The target was the manganese transport regulator, with the sequence: MLSPSLEDYLEEVYRLSRNKKEIRVKDIADCLGVSMPSVVKGLKKLHDLEYIVYRPYEKIYMLEKGEKEGKFLIERNRILREFVRIIGSDCDVKQEAEAMEHYFTISTIKCIEKLVQFFKDNDDLYEKFKNYKIHSSLENIKRR

The starting design was a 75-residue minibinder: SEELERELRRAQRESRRYQARFARRARRIAREKGVSGEEGEEIVAVRMADEGVDESLIYDMRKRIKRLAFLLASQ

Predicted starting complex, target first:
Amino acid sequence: MLSPSLEDYLEEVYRLSRNKKEIRVKDIADCLGVSMPSVVKGLKKLHDLEYIVYRPYEKIYMLEKGEKEGKFLIERNRILREFVRIIGSDCDVKQEAEAMEHYFTISTIKCIEKLVQFFKDNDDLYEKFKNYKIHSSLENIKRR
Amino acid sequence: SEELERELRRAQRESRRYQARFARRARRIAREKGVSGEEGEEIVAVRMADEGVDESLIYDMRKRIKRLAFLLASQ
């Protein structure tokens, strides 16, 4: 199981492989906001685990294992962004999904996808959900 | 909150010190080898990764800065 940082690296390599002719260490570092030495170390680990082929100063290639896992990571992120949107959270959707995505089991991700699809397919129930009010257990908790 | 702001400032200072060192090495290497600044950066990055510097802490520091800024903006 990949660490959160290695998942982020692999996801970005996969995303770039779909959109760019050449993947550069600097592109990954800039996109993730991390140092280039950190990216190099992460790429070496992904290479050792057989997700990619990485040699310094050479083109980076996705291996089949990396493509399968990268596709999963992209879909997981998409599902969680849809989840955050559909529950109506007032947040930066992308940042919220990124903060949580590494810590769910696939079983939970599948359940979340089902919930998202259920509301998409049932407008009347979604309207009921949006209008449903609760007394929040969080309103009297001071956190700062 | 005051604690989050202090932690963010500390993390930013550490990140800036690291970035300044990285930039200085990259410029030196680019001059010595007669290569572009971008090529110099990659050479230094590979050397630092090989030197065994704990890059997980540096990665965590940058992600921590991003998260702290997010939390402060969300209050």

The site was largely helical and centred on the target's Met36, Pro37 and Val40, which were covered by the binder's second helix. Target residues Lys26, Lys41, Lys44 and Tyr57 bordered this nonpolar patch, while the binder's third helix ran past Ser38 towards the acidic Asp8 and Glu98. All structures and changes in binding described here were computational predictions, not measurements. Each trial was compared with the reference, the best design up to that point, which was initially the starting design.

## Trial 1: R62N

R62N was predicted to be detrimental to affinity. In the binder's third helix, Arg62 had hydrogen-bonded to the backbone of the target's Gly33 and lain against Gly33 and Val34. Asparagine kept the bond but lost the packing, and several contacts elsewhere lapsed, suggesting that arginine's long side chain mattered beyond its polar tip.

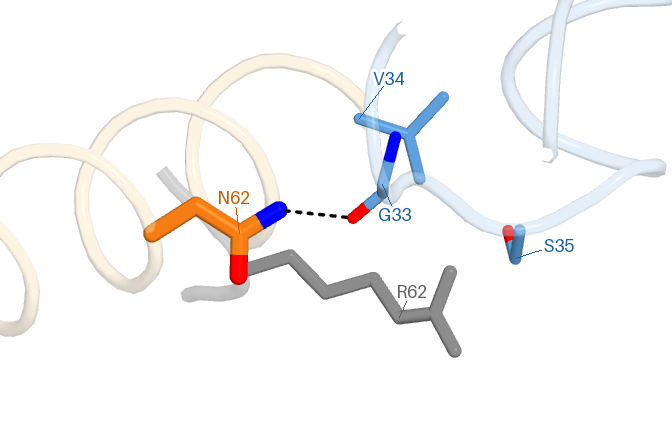
R62N beside the target's Gly33, Val34 and Ser35, with the old side chain gray, the new one orange and target residues blue. The close-ups each come from a single predicted structure, whose polar contacts are dashed; the description keeps to bonds found in a majority of the models.

## Trial 2: E42M

The E42M variant was predicted to bind about as tightly as the reference and was not kept. Glu42, in the second helix, had rested on the target's Tyr57. Methionine also reached Val25, but the binder's Val46 lost touch with the target's Val40, so gain and loss may have cancelled.

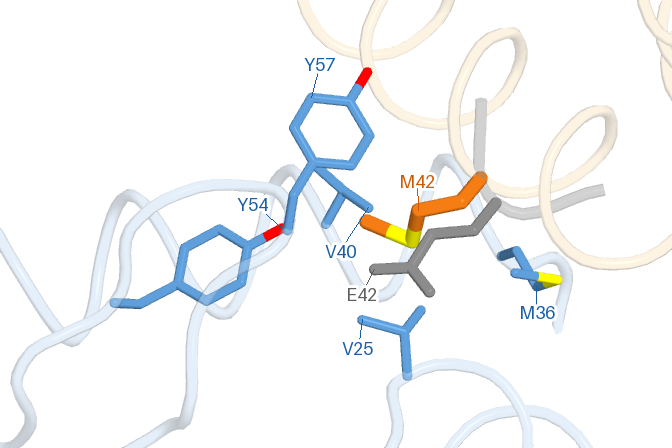
E42M with the target's Val25, Met36, Val40 and Tyr57.

## Trial 3: A45V

With A45V introduced, predicted affinity fell sharply. Ala45 had sat in the second helix against the target's Met36 and Pro37, and the variant could not be placed reliably on the target. Valine branches close to the backbone and favors helices less than alanine does, and either property may have been costly here.

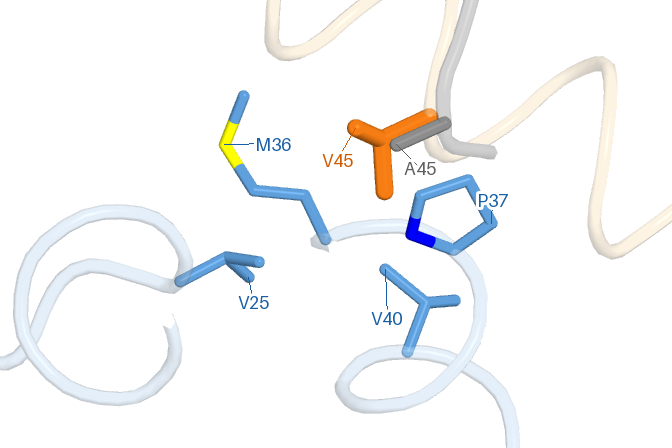
A45V with the target's Val25, Met36, Pro37 and Val40.

## Trial 4: F22Y and A49F

Together, F22Y and A49F had a strongly detrimental effect on computed affinity. Phe22, in the first helix, had touched the target's Met36 and Pro37, and Ala49, in the second, had touched Val40. No dependable binding arrangement emerged. A ring in place of alanine's methyl group could have crowded the interface, but the two effects could not be separated.

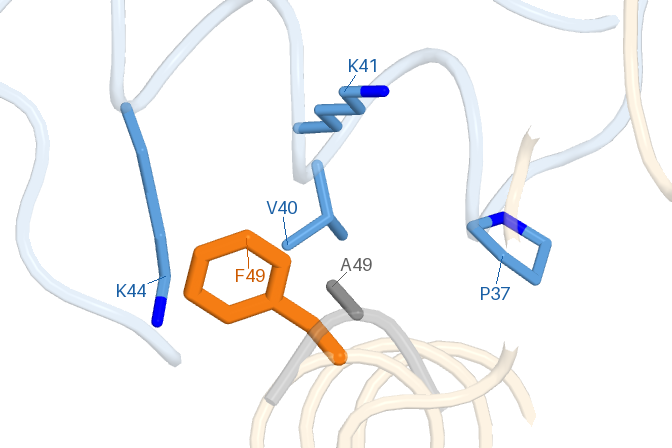
A49F with the target's Pro37, Val40, Lys41 and Lys44.

## Trial 5: I58D and F70R

The variant carrying I58D and F70R, both in the third helix, was predicted to bind more tightly and became the reference. Ile58 had only grazed the target's Ser35 and Ser38, whereas aspartate hydrogen-bonded to both serines and to the Ser35 backbone. Phe70 had lain against the target's Gln95, while arginine formed a salt bridge with Glu96. Each substitution gave polar target groups a suitable partner, although neither could be credited alone.

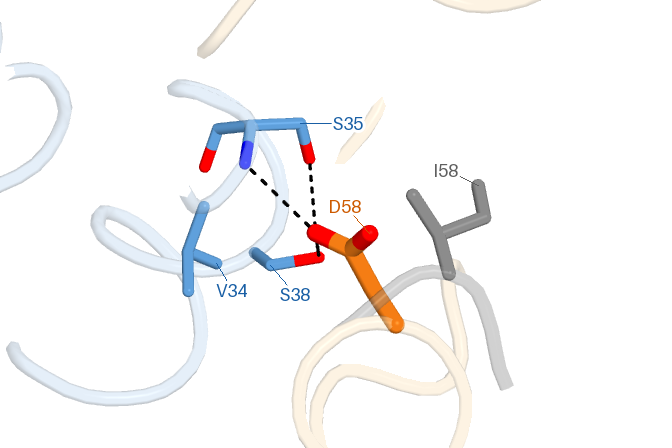
I58D with the target's Val34, Ser35 and Ser38.

## Trial 6: I43V

With I43V introduced, modelled affinity rose, and the variant became the reference. Both isoleucine and valine rested on the target's Tyr57 from the second helix. Elsewhere, the binder's Phe22 shifted from the target's Met36 to Ser35, and its Glu55 gained contact with Lys45. The smaller side chain may have let the binder settle differently, but the contacts offered no clear explanation.

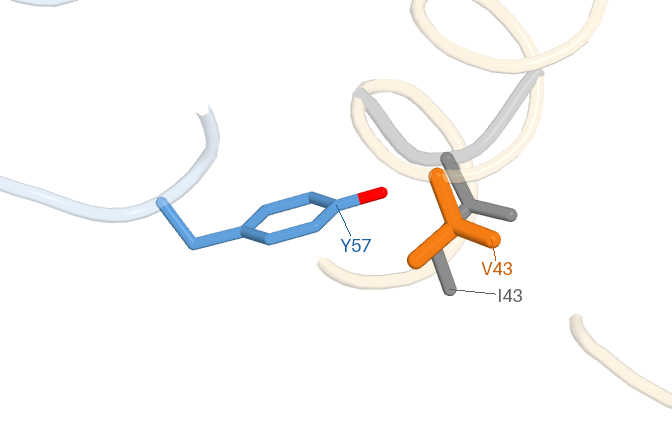
I43V beside the target's Tyr57.

## Trial 7: F22I

F22I had no expected effect on affinity and was not adopted. Phe22 had packed against the target's Ser35 and Pro37, while isoleucine only brushed Ser35. That this cost nothing overall suggested that the ring contributed little.

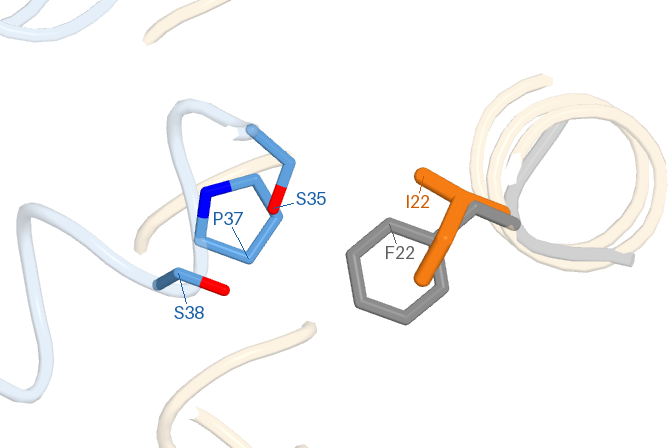
F22I with the target's Ser35, Pro37 and Ser38.

## Trial 8: E55L

The E55L variant was predicted to bind less tightly than the reference. Glu55, in the third helix, had formed a hydrogen bond with the target's Ser5 and a salt bridge with Lys45. Leucine could make neither and simply lay against Pro37, Ser38 and Lys41, while the binder's Val53 lost its packing. Nonpolar contact was apparently a poor exchange for the carboxylate.

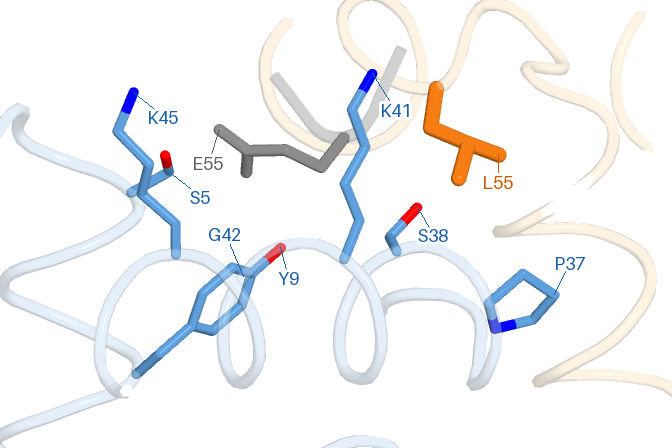
E55L with the target's Ser5, Pro37, Ser38, Lys41 and Lys45.

## Trial 9: D58P

With D58P introduced, computed affinity dropped steeply. Proline hardly reached the target's Ser38 and gave up Asp58's hydrogen bonds to Ser35 and Ser38. This supported a real role for the aspartate, although proline might also have distorted the third helix.

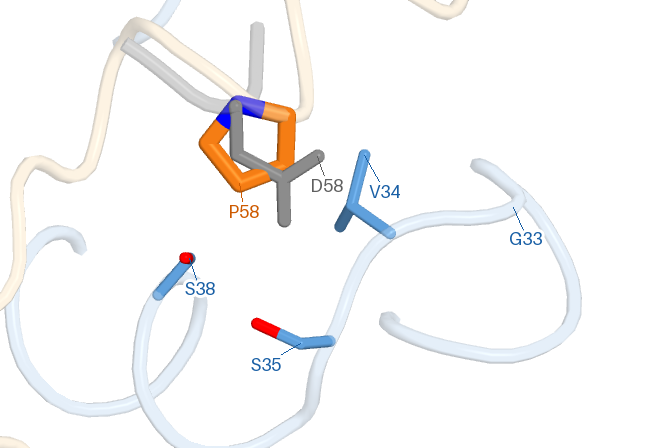
D58P with the target's Val34, Ser35 and Ser38.

## Trial 10: F22E

F22E was predicted to benefit affinity, and the variant became the reference. Phenylalanine's contacts with the target's Ser35 and Pro37 disappeared, and glutamate made no lasting ones. However, the binder's Ala49 now reached Pro37, Val53 gained a backbone hydrogen bond to Lys41, and Glu55 bonded to Tyr9 while releasing Lys45. The gain was therefore probably indirect. Removing the ring could not fully explain it, since isoleucine had brought no improvement.

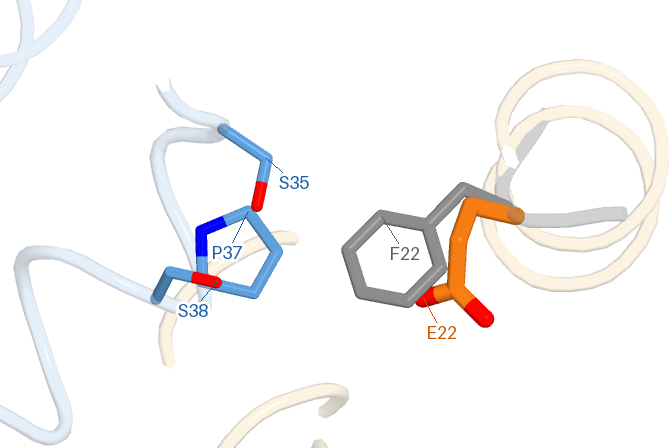
F22E with the target's Ser35, Pro37 and Ser38.

## Trial 11: Y59E

The Y59E variant was predicted to bind far less tightly than the reference. Tyr59, in the third helix, had covered the target's Pro4, Ser5 and Asp8 and hydrogen-bonded to Asp8. With glutamate, the position of the binder became uncertain. The substitution removed a broad ring and probably set a negative charge against Asp8.

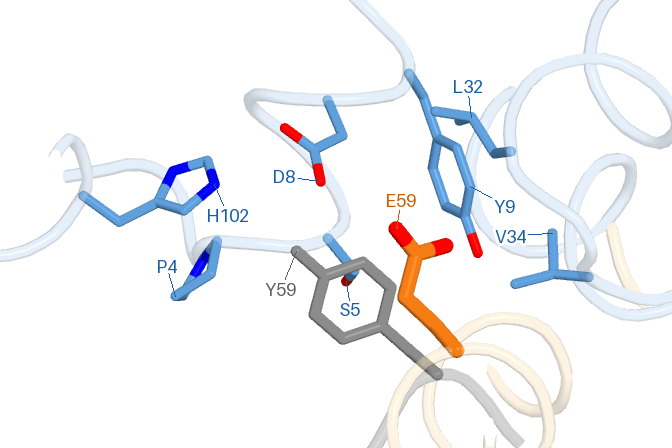
Y59E, laid onto the earlier design's pose, with the target's Pro4, Ser5, Asp8 and Tyr9.

## Trial 12: S1Y

With S1Y introduced, predicted affinity fell. Neither residue at the binder's amino terminus made persistent contact with the target, and its Glu55 even regained the salt bridge with the target's Lys45. The contacts did not account for the decline.

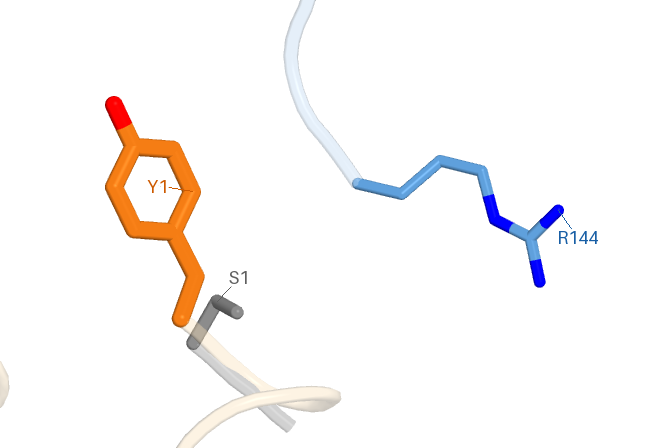
S1Y with the target's Arg144.

## Trial 13: V53Q

The computed effect of V53Q on affinity was detrimental. Val53, in the loop between the second and third helices, had packed against the target's Pro37 and Lys41, with a backbone hydrogen bond to Lys41. Glutamine kept the packing but bonded to Ser38 instead. The binder's Ala49 left Pro37 and its Glu55 rearranged, suggesting that the longer, polar side chain disturbed its neighbors.

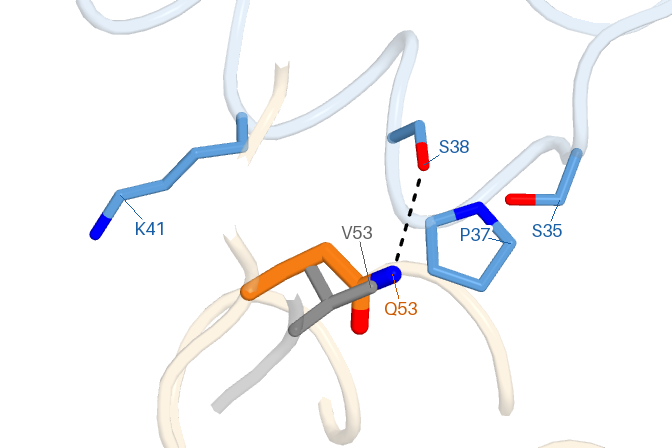
V53Q with the target's Pro37, Ser38 and Lys41.

## Trial 14: A45Y

The A45Y variant was expected to bind about as tightly as the reference and was not retained. Tyrosine kept alanine's contacts with the target's Met36 and Pro37 and added Val25 and Val40, while the binder's Val46 lost Val40. Because so large a residue was tolerated, the earlier result with valine more likely reflected branching near the backbone than size.

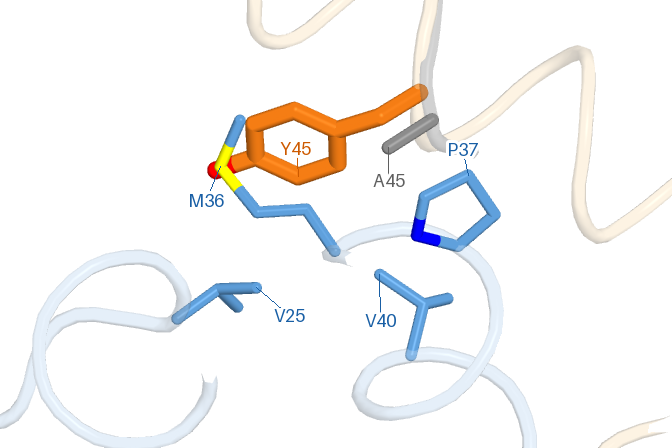
A45Y with the target's Val25, Met36, Pro37 and Val40.

## Trial 15: E55R

With E55R introduced, modelled affinity fell markedly. Glu55's hydrogen bonds to the target's Ser5 and Tyr9 were lost, and arginine lay against Pro37, Ser38 and Lys41. As with leucine, the binder's Val53 lost its packing. The larger penalty was consistent with placing a positive charge near the target's Lys41 and Lys45.

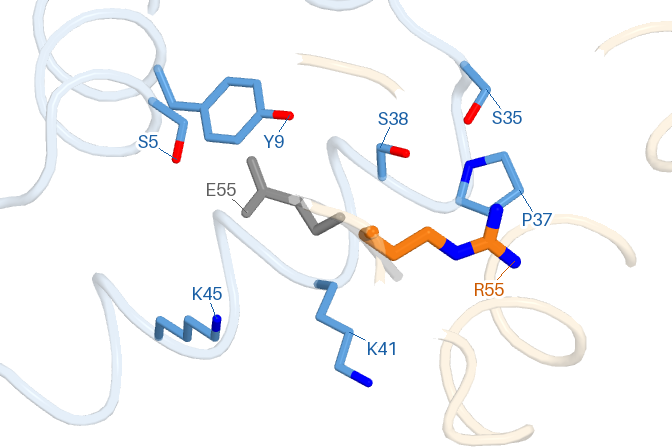
E55R with the target's Ser5, Tyr9, Ser38, Lys41 and Lys45.

## Trial 16: V43F and A49W

The combination of V43F and A49W was predicted to be highly detrimental to affinity. Phenylalanine still rested on the target's Tyr57, as valine had. Tryptophan, however, left Ala49's partners, Pro37 and Val40, for Lys41 and Lys44, and the salt bridge from the binder's Asp50 to Lys44 broke. This pointed to crowding at position 49, without excluding a cost at position 43.

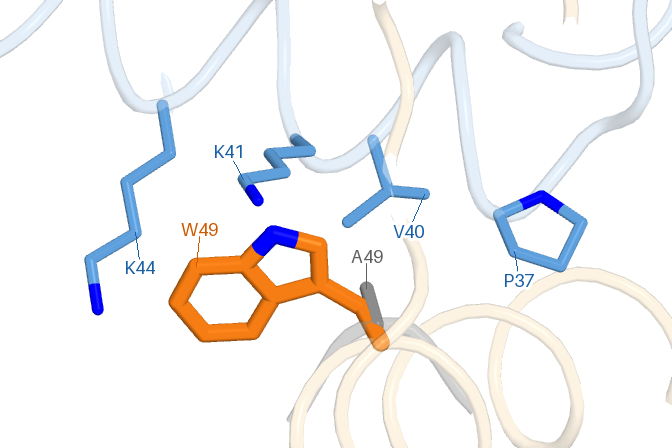
A49W with the target's Pro37, Val40, Lys41 and Lys44.

## Trial 17: A49V and E55Q

The variant with A49V and E55Q was predicted to bind much less tightly than the reference. Val49 kept alanine's contacts with the target's Pro37 and Val40 and added Lys41. Gln55 lacked glutamate's charge and its bonds to Ser5 and Tyr9, making a backbone hydrogen bond with Ser38 instead. Between the two sites, the binder's Val53 lost hold of Pro37 and Lys41. Either substitution could have been responsible.

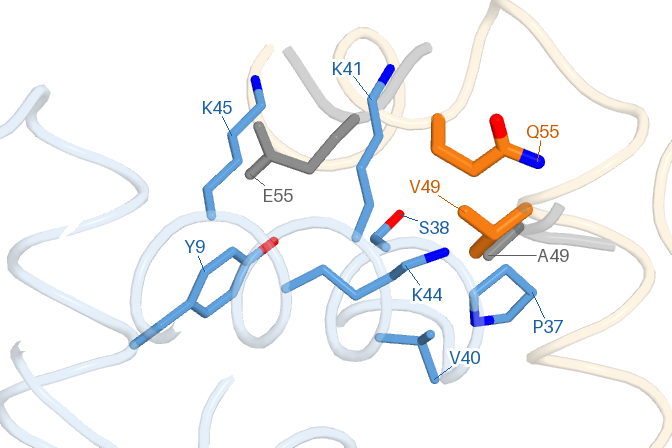
A49V and E55Q with the target's Tyr9, Pro37, Ser38, Val40 and Lys41.

The best design overall came from trial 10 and carried F22E, I43V, I58D and F70R. Its interface was modelled with confidence, and it was predicted to bind far better than the starting design.

Its sequence was: SEELERELRRAQRESRRYQAREARRARRIAREKGVSGEEGEEVVAVRMADEGVDESLDYDMRKRIKRLARLLASQ

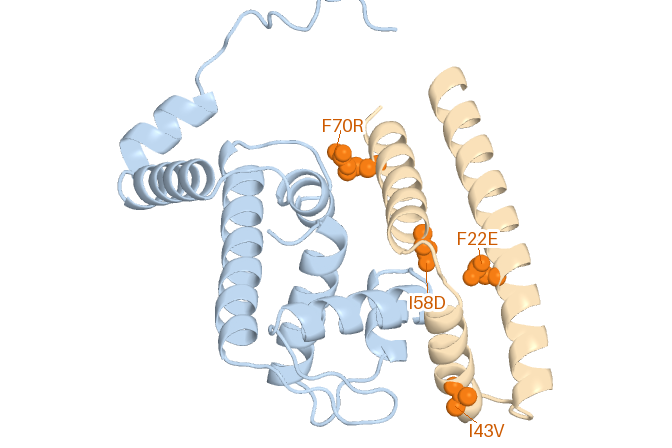
The whole final complex, with the target pale blue, the binder pale orange and side chains that differ from the start as orange spheres.

Taken together, the predictions favored compact nonpolar residues at the centre of the site. The binder's Ala45, Val46, Ala49 and Val53 covered the target's Met36, Pro37 and Val40, and Val43 suited Tyr57. Position 45 tolerated tyrosine without gain but not valine. Every enlargement of Ala49 fared badly, although each came with a second substitution.

Around this centre, the predictions favored matched polar groups: the binder's Glu55 near the target's Ser5, Tyr9 and Lys41, Asp58 at Ser35 and Ser38, Tyr59 over Pro4 and Asp8, and the long Arg62 at Gly33. Salt bridges joined the binder's Glu41 and Asp50 to target lysines, and its Lys63, Lys66 and Arg70 to target acids, though none of these residues was tested alone. Position 22 needed no direct contact and did best as glutamate. The changes to avoid were a nonpolar or positive residue at binder position 55, proline at 58, an acid at 59, a shorter side chain at 62, and glutamine in place of Val53.